Biochemist: Our target, a DUF3263 domain-containing protein, offers a mostly helical site where alanines and a tyrosine lie alongside several arginines. How does an 85-residue minibinder cover the nonpolar surface while satisfying those positive charges?

The target sequence is: MADTGTSPAPESSRAGSSPLPERDQRILEFERTWWTHAGAKEQAIRSEFGLSAARYYQLVNALLDSPVALAFDPMLIRRLQRVRDTRTAARAARLLPPGE

The starting binder is: SEEFSKKEEKEIKKLAKKLQKEIKKDPVKAAKDIYKIISKGPDIKKALKFMEKVGDYIAKKDDEAAQFLYEILFDISQILEKANQ

In silico complex, binder last:
Amino acid sequence: MADTGTSPAPESSRAGSSPLPERDQRILEFERTWWTHAGAKEQAIRSEFGLSAARYYQLVNALLDSPVALAFDPMLIRRLQRVRDTRTAARAARLLPPGE
Amino acid sequence: SEEFSKKEEKEIKKLAKKLQKEIKKDPVKAAKDIYKIISKGPDIKKALKFMEKVGDYIAKKDDEAAQFLYEILFDISQILEKANQ
């Protein structure tokens, strides 16, 4: 049985060579998969990262606005941004330019 | 360093229960109430730490509501940092 008709392995150079720090990569992977453990996220954050919920979410919120993070996982970042934006309608209203 | 008195811890738990329900029911009003609580205190940095503890308490039960609160605290922290530049 031969693996014919396929070109050389796809050129995926993203993993390990990304300018996104490794912990930030792990945070994004955790955000992608944590929902399977509903009701235990705060404890899983502490166990996985050694962080309080407050500090963890400070890092997540910074990542949502990071061009490097967007380039690393655009589908995840855009989905998380959309969820944030729909969740925080009052934030959007508050952020209107002064004099408006 | 971020130790709160027994009285303040009781207030944290009470506010956490109230905000958790309000965030789900009326997130716009919840955001306004959160900003009001922080802006009315004499020490905004202490108010932010207080609300972080409220968020940590919420996070034990409702990560989505806690995330909403932390996003608001993040915005406020960014505004304060920019104003100090």
């Amino acid at each position: 049985m031969a693996d014919t008709g396929t070109s050389p392995a796809p050129e995926s150079s993203r993993a390990g060579s990304s300018p996104l720090p490794e912990r930030d990569q792990r945070i994004l992977e955790f955000e992608r998969t944590w929902w399977t453990h509903a009701g235990a996220k705060e404890q899983a954050i502490r166990s996985e990262f050694g962080l309080s919920a407050a500090r963890y979410y400070q890092l997540v919120n910074a990542l949502l606005d990071s061009p490097v993070a967007l380039a690393f996982d655009p589908m995840l970042i855009r989905r998380l941004q959309r969820v944030r934006d729909t969740r925080t309608a009052a934030r959007a209203a508050r952020l209107l330019p002064p004099g408006e | 360093s971020e130790e709160f008195s027994k009285k303040e811890e009781k207030e944290i738990k009470k506010l956490a229960k109230k905000l958790q329900k309000e965030i789900k029911k009326d997130p716009v009003k919840a955001a306004k109430d959160i900003y009001k609580i922080i802006s009315k205190g004499p020490d905004i940095k202490k108010a932010l730490k207080f609300m972080e503890k409220v968020g940590d308490y919420i996070a034990k039960k409702d990560d989505e509501a806690a995330q909403f609160l932390y996003e608001i605290l993040f915005d406020i922290s960014q505004i304060l940092e920019k104003a100090n530049q």

Structural biologist: We can compare each candidate with the current lead, the best design so far, on which its replacements are made. Every structure and binding outcome here is computed, with no measurement behind it.

Biochemist: In the binder's fourth helix, Y70 rests on target A53, A54 and Y57, while E71 touches target R84 and forms a salt bridge with R87. Would dropping Y70F+E71D from the panel mean missing a better binder?

Structural biologist: No, drop it; predicted binding declines sharply. No reliable pose emerges, so I can't separate losing the hydroxyl from shortening the acid.

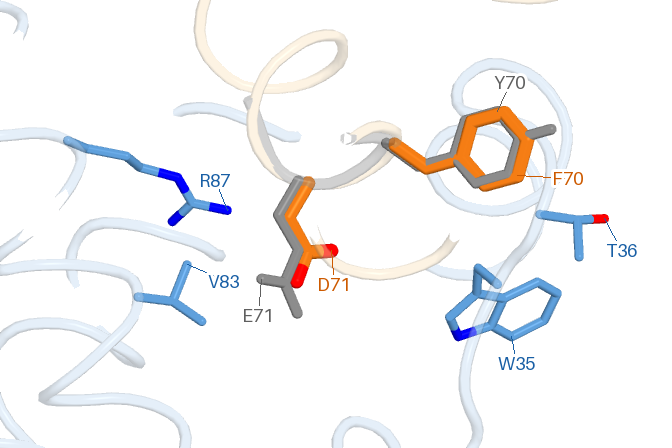
Y70F+E71D near target W35, V83 and R87, with the old binder overlaid on the new pose, old side chains gray, new ones orange and target residues blue. Dashes in these pictures mark polar contacts in a single prediction; only those that persist from model to model count as bonds in the text.

Biochemist: Binder K60, in helix 3, grazes target E42, and I79, in helix 4, has no steady partner. Is K60H+I79F a stronger binder?

Structural biologist: No, it's predicted to be far weaker, with no dependable placement. The sparse original contacts don't explain that.

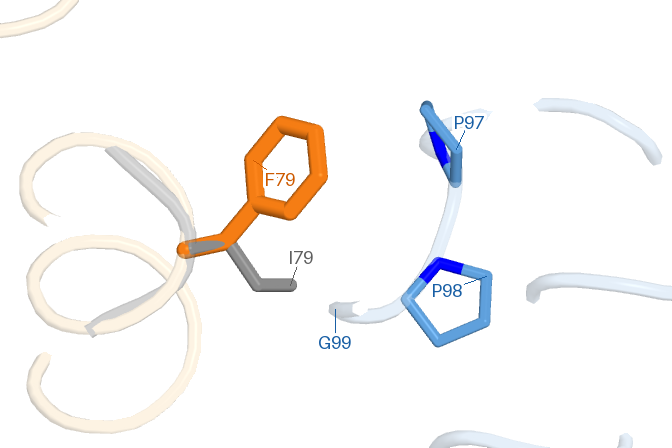
I79F in an overlay with target P97, P98 and G99.

Biochemist: A59, in binder helix 3, sits against target E42, and E64, in helix 4, brushes target R87. Does A59N+E64Q compromise binding?

Structural biologist: Yes, severely in the prediction, and the pose is uncertain. Asparagine may crowd a spot suited to alanine, or losing a negative charge may matter.

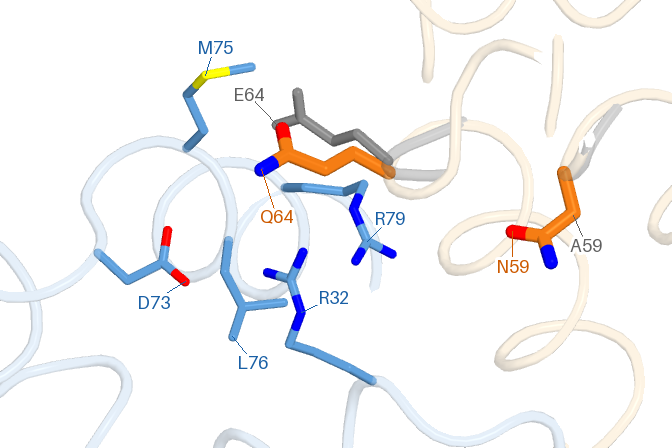
A59N+E64Q in an overlay with target R32, D73 and R79.

Biochemist: Binder Y70 covers target A53, A54 and Y57, whereas nearby binder I72 has no consistent contact. Does Y70L+I72E push affinity up or down?

Structural biologist: Down, as modelled, without a convincing pose. Leucine may cover that patch less well than a ring, and glutamate could disturb the binder's own packing.

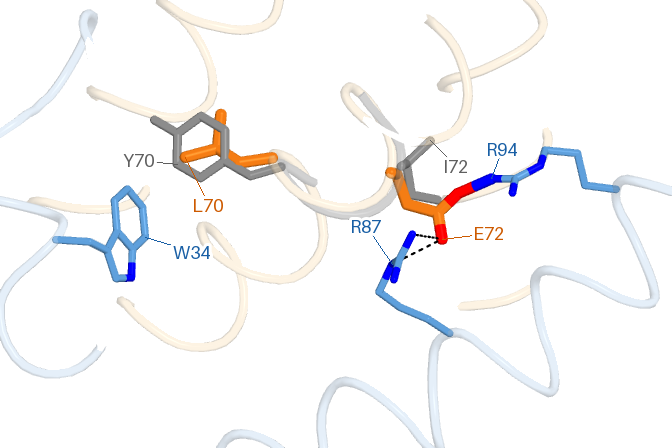
Y70L+I72E in an overlay with target W34, R87 and R94.

Biochemist: I'm deciding whether to order F68T+I72Q. Besides changing I72, it removes a helix 4 ring lying against target R87 and T88. Better or worse?

Structural biologist: Much worse; expected binding drops, and no clear arrangement emerges. Making both hydrophobic residues polar may cost packing at the interface or within the binder.

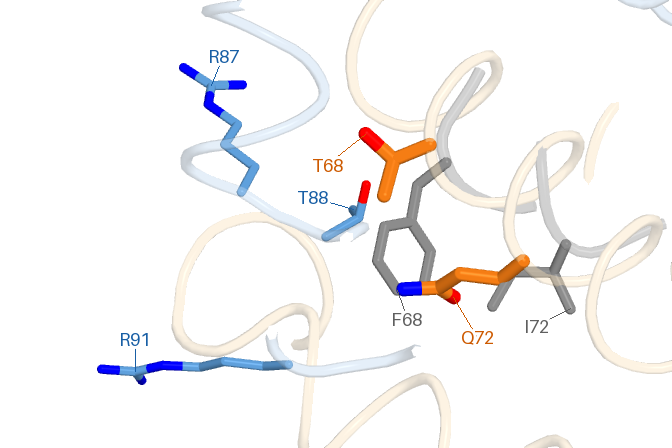
F68T+I72Q with target R87, T88 and R91.

Biochemist: Q67, in binder helix 4, touches target Y57 and R87, and binder E71 pairs with that arginine. Which binds more tightly, Q67G+E71W or the current lead?

Structural biologist: The current lead, by a wide computed margin. The candidate has no trustworthy pose; glycine may loosen the helix, and tryptophan cannot form the salt bridge.

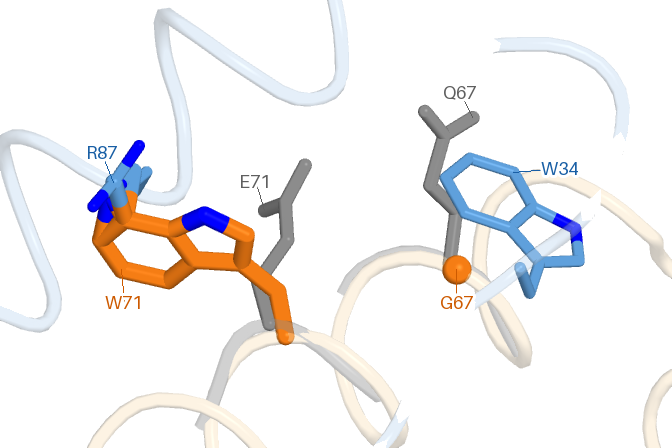
Q67G+E71W in an overlay with target W34 and R87.

Biochemist: I'm tempted to drop K60R+E71R, which changes the lysine beside target E42 and the acid paired with target R87. Would I miss a better binder?

Structural biologist: No, predicted binding falls steeply, leaving the pose unresolved. An arginine at binder position 71 would plausibly repel target R84 and R87.

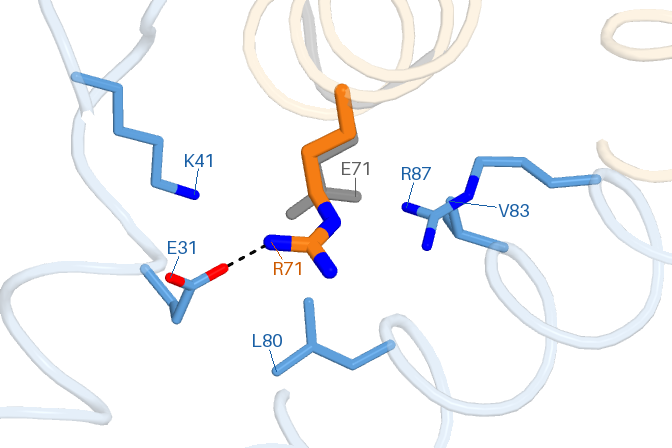
E71R in an overlay with target L80, V83 and R87.

Biochemist: Binder Y70 lies on target A53, A54 and Y57, and D75, further along helix 4, forms a salt bridge with target R91. Is Y70F+D75S a stronger binder?

Structural biologist: Yes, far stronger by prediction, so it becomes the current lead. F70 covers the same patch, S75 gives up the bridge and grazes target L96, and binder D56 gains a hydrogen bond to the backbone of target A53. Phenylalanine may avoid the cost of burying a hydroxyl, but Y70F also appears in a much weaker candidate, so I can't credit it alone.

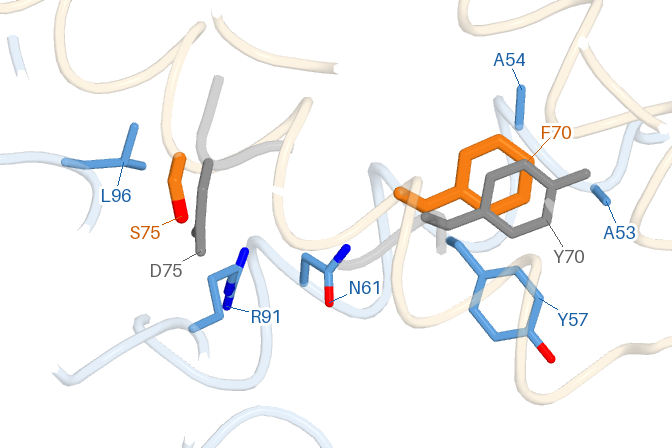
Y70F+D75S with target A53, A54, Y57, R91 and L96.

Biochemist: Binder Q67 now hydrogen-bonds to target Y57 and R87, and E71 still bridges to R87. Does Q67F+E71A compromise binding?

Structural biologist: Yes, modelled binding weakens and the binder shifts. F67 meets target Y57, L64, V83 and R84, while A71 touches only R84. The added nonpolar contact apparently doesn't repay the lost polar bonds.

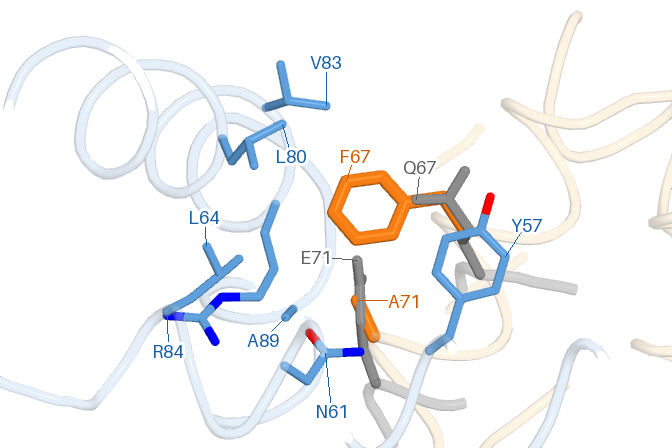
Q67F+E71A with target Y57, L64, V83 and R84.

Biochemist: Y35, in binder helix 2, leans on target L96, and E71 engages target R84 and R87. In your opinion, does Y35K+E71N move affinity up or down?

Structural biologist: Far down, the prediction says, with no settled pose. Adding a positive charge while removing a negative one probably suits this arginine-rich surface poorly.

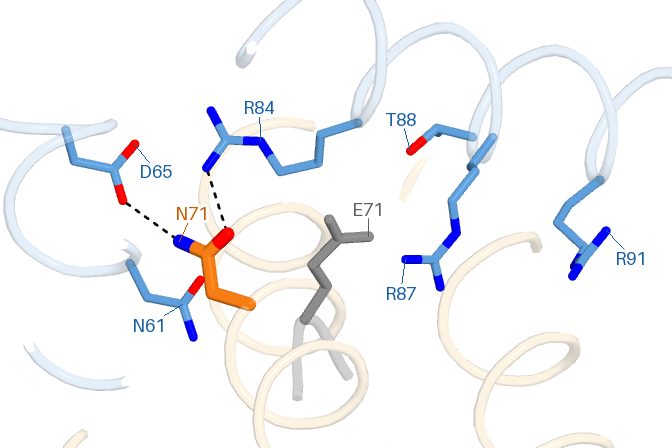
E71N with target N61, R84 and R87.

Biochemist: A31, in binder helix 2, contacts target L95, while E64 skims target R87. If I order A31W+E64Q, should I expect better or worse binding?

Structural biologist: Expect much worse. The placement is unreliable, though tryptophan may be too bulky there. E64Q appears in another weakened candidate too, but neither isolates it.

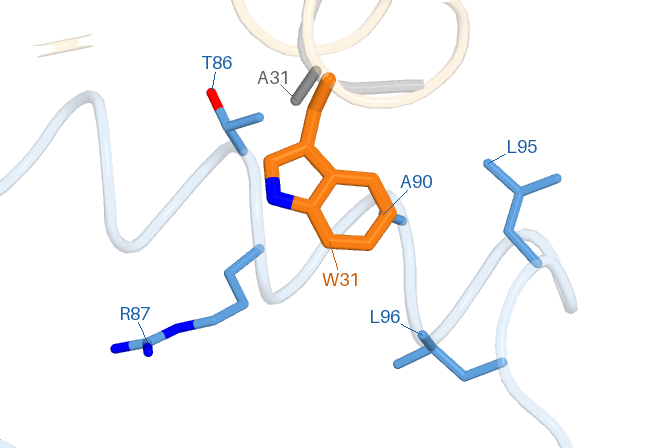
A31W in an overlay with target A90, L95 and L96.

Biochemist: D63, in binder helix 4, touches target K41 and hydrogen-bonds to Y57; binder E71 holds target R87. Compare D63G+E71A with the current lead: which binds more tightly?

Structural biologist: The current lead is predicted to, by far. The candidate finds no definite position, perhaps because two acidic anchors disappear together.

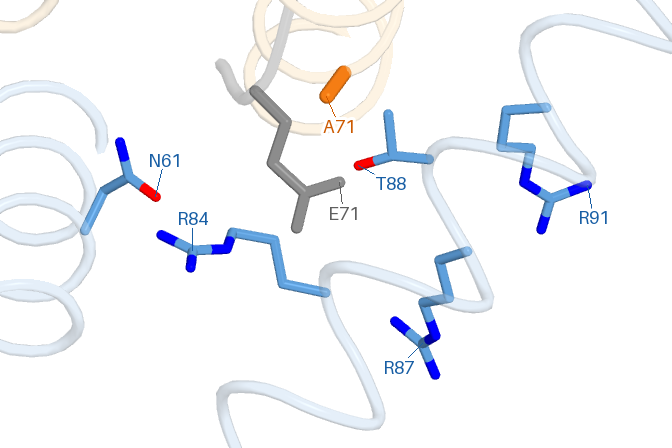
E71A with target N61, R84 and R87.

Biochemist: In binder helix 3, D56 hydrogen-bonds to the backbone of target A53 and A54, and A59 adjoins target E42. Would skipping D56N+A59H cost me a better binder?

Structural biologist: No, skip it; computed binding declines greatly and the pose is doubtful. Aspartate suits the exposed backbone NH groups at the start of a target helix, which asparagine may hold less well. Histidine may also crowd E42.

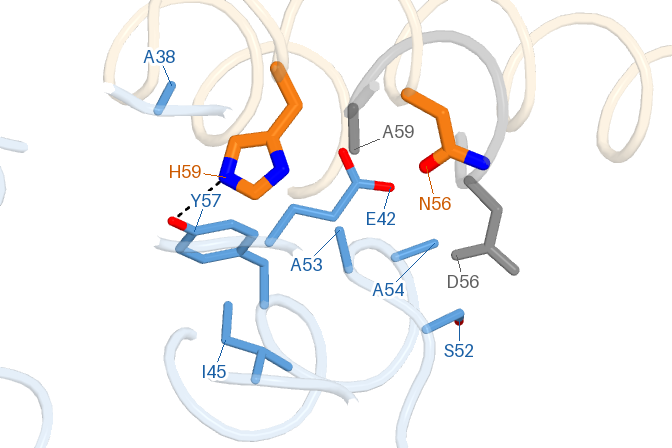
D56N+A59H with target E42, A53 and A54.

Biochemist: In binder helix 4, F68 now only brushes target R87, while F74 covers target N61 and A62. Is F68Y+F74V stronger?

Structural biologist: No, it's modelled as weaker. Y68 reaches target T88 and A89, but V74 keeps only N61, and binder Q67 loses its packing against target R87. Those losses may outweigh the gains, which include a hydrogen bond from binder E52 to target Q58.

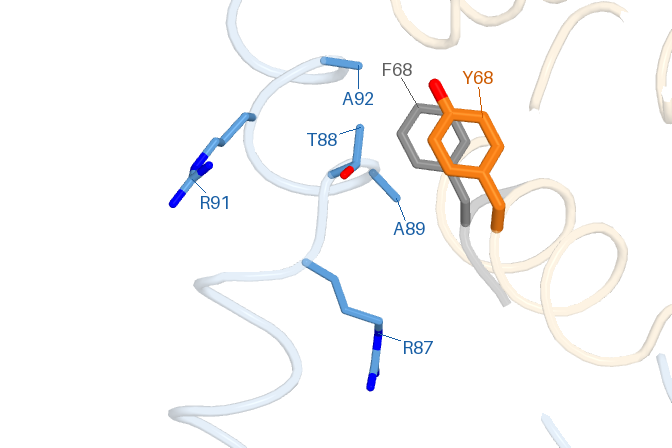
F68Y with target R87, T88 and A89.

Biochemist: Binder Y35 rests on target L96, and Q67 bonds to target Y57 and R87. Does Y35K+Q67F compromise binding?

Structural biologist: Yes, the predicted loss is large. K35 hydrogen-bonds to the backbone of target A93, R94 and L96, but the pose moves, F67 touches only Y57, and binder E71 loses its bridge to R87. Disrupting that polar network likely costs more than the new bonds return.

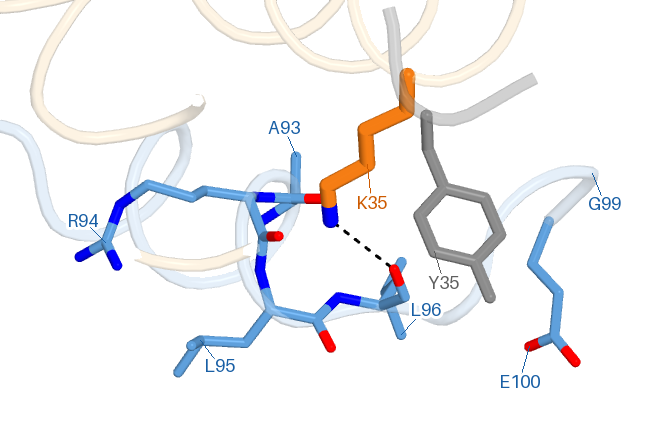
Y35K with target A93, R94 and L96.

Biochemist: Q20, in binder helix 1, has no steady contact; E71 lies against target R84 and pairs with R87. Does Q20A+E71D push affinity up or down?

Structural biologist: Up, by prediction, making this the current lead. D71 keeps both partners and adds a hydrogen bond to target N61, while A20 stays out of the interface. The shorter acid may fit better here, and alanine may steady its helix. Context evidently matters, given how Y70F+E71D fares in the starting binder.

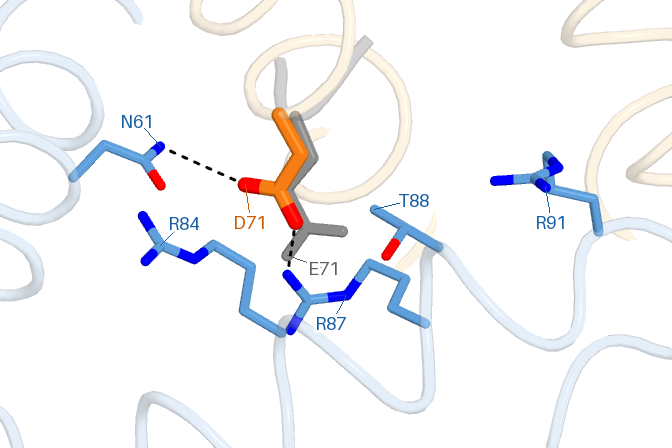
E71D with target N61, R84 and R87.

Biochemist: I'm considering ordering A59R+D63E. Binder A59 meets target E42, and D63 meets target K41 and Y57. Better or worse than the current lead?

Structural biologist: Much worse in the prediction, with no credible pose. Both charges look complementary, so the longer side chains may simply not fit.

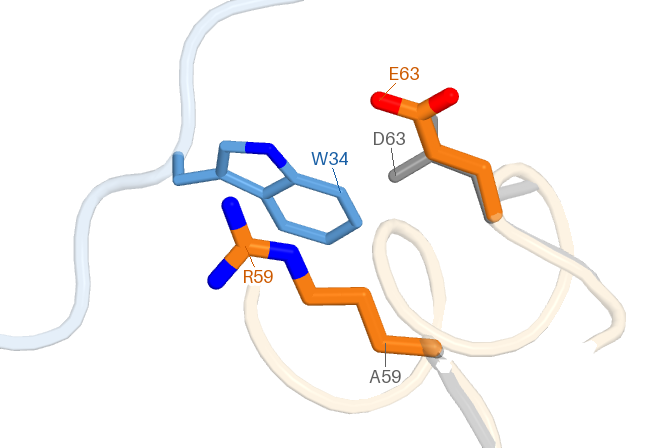
A59R+D63E in an overlay with target W34.

Biochemist: Neither E64 nor S75, in binder helix 4, now contacts the target steadily. Which binds more tightly, E64D+S75D or the current lead?

Structural biologist: E64D+S75D is predicted to, and takes over as the current lead. D64 grazes target R87, and D75 restores the salt bridge to target R91. Binder A31 now lies against R91, Y35 hydrogen-bonds to it, and P27 meets target A90. The bridge may position R91 for its other partners, though D64 could contribute.

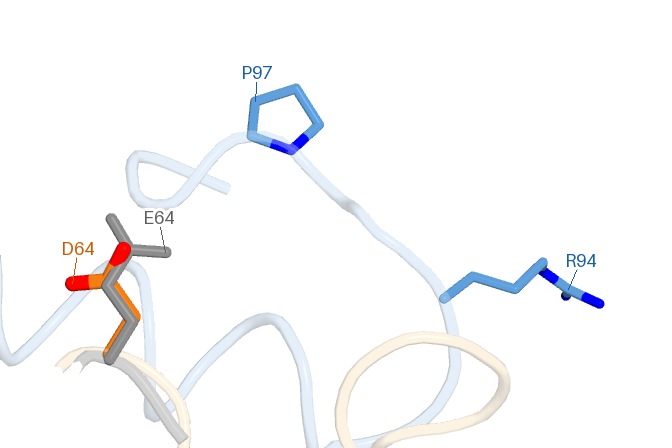
E64D with target R94 and P97.

Biochemist: S5, in a binder loop, has no regular partner; D63 touches target K41 and hydrogen-bonds to Y57. Would dropping S5T+D63S mean missing a better binder?

Structural biologist: No, drop it; expected binding declines. T5 makes no steady contact, and S63 only skims target A38 and K41. Binder K60 gains a backbone hydrogen bond with target G39, but binder Y35 loses its bond to target R91, and A59 leaves target E42. Losing the aspartate's bond to Y57 is a plausible cause.

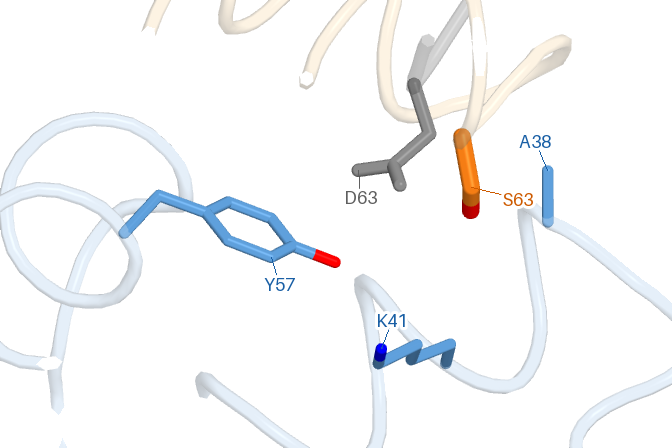
D63S with target A38, K41 and Y57.

Biochemist: Which design comes out best overall?

Structural biologist: The one carrying Q20A+E64D+Y70F+E71D relative to the start, with position 75 back at aspartate. It is predicted to bind far better than the start, with a confidently modelled interface. Only Q20A and E64D separate it from the much weaker Y70F+E71D candidate, a gap their contacts don't explain.

Its sequence is: SEEFSKKEEKEIKKLAKKLAKEIKKDPVKAAKDIYKIISKGPDIKKALKFMEKVGDYIAKKDDDAAQFLFDILFDISQILEKANQ

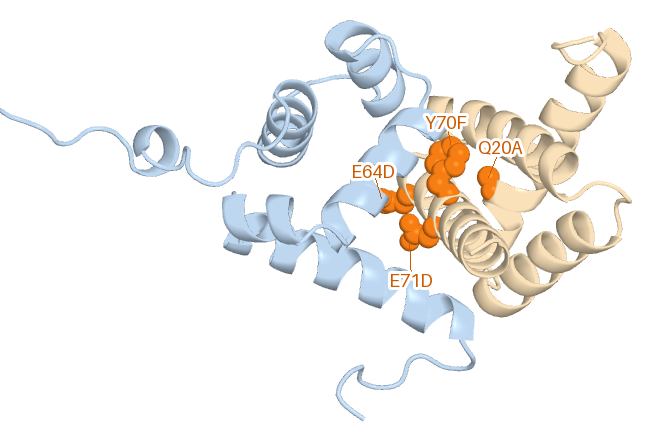
The whole final complex, with the target pale blue, the binder pale orange and side chains that differ from the start as orange spheres.

Biochemist: So what does this target want from a binder?

Structural biologist: The predictions favor short acids with specific partners: binder D56 at the backbone of target A53 and A54, D63 at target K41 and Y57, and D71 between target N61 and R87, although glutamate also serves at 71. Binder Q67 ties target Y57 and R87 together through hydrogen bonds. D75 and helix 2 gather around target R91, though one improved design has serine at 75.

They also favor rings on the flatter nonpolar contacts, with binder F70 over target A53, A54 and Y57 and F74 against target N61 and A62. Binder positions 68 and 72 seem best kept hydrophobic, and 31 and 59 small.

Because the replacements come in pairs, these preferences are inferences. Still, the predictions argue against neutralizing or reversing the charge at 71, changing the aspartates at 56 and 63, or trading Q67's hydrogen bonds for hydrophobic bulk.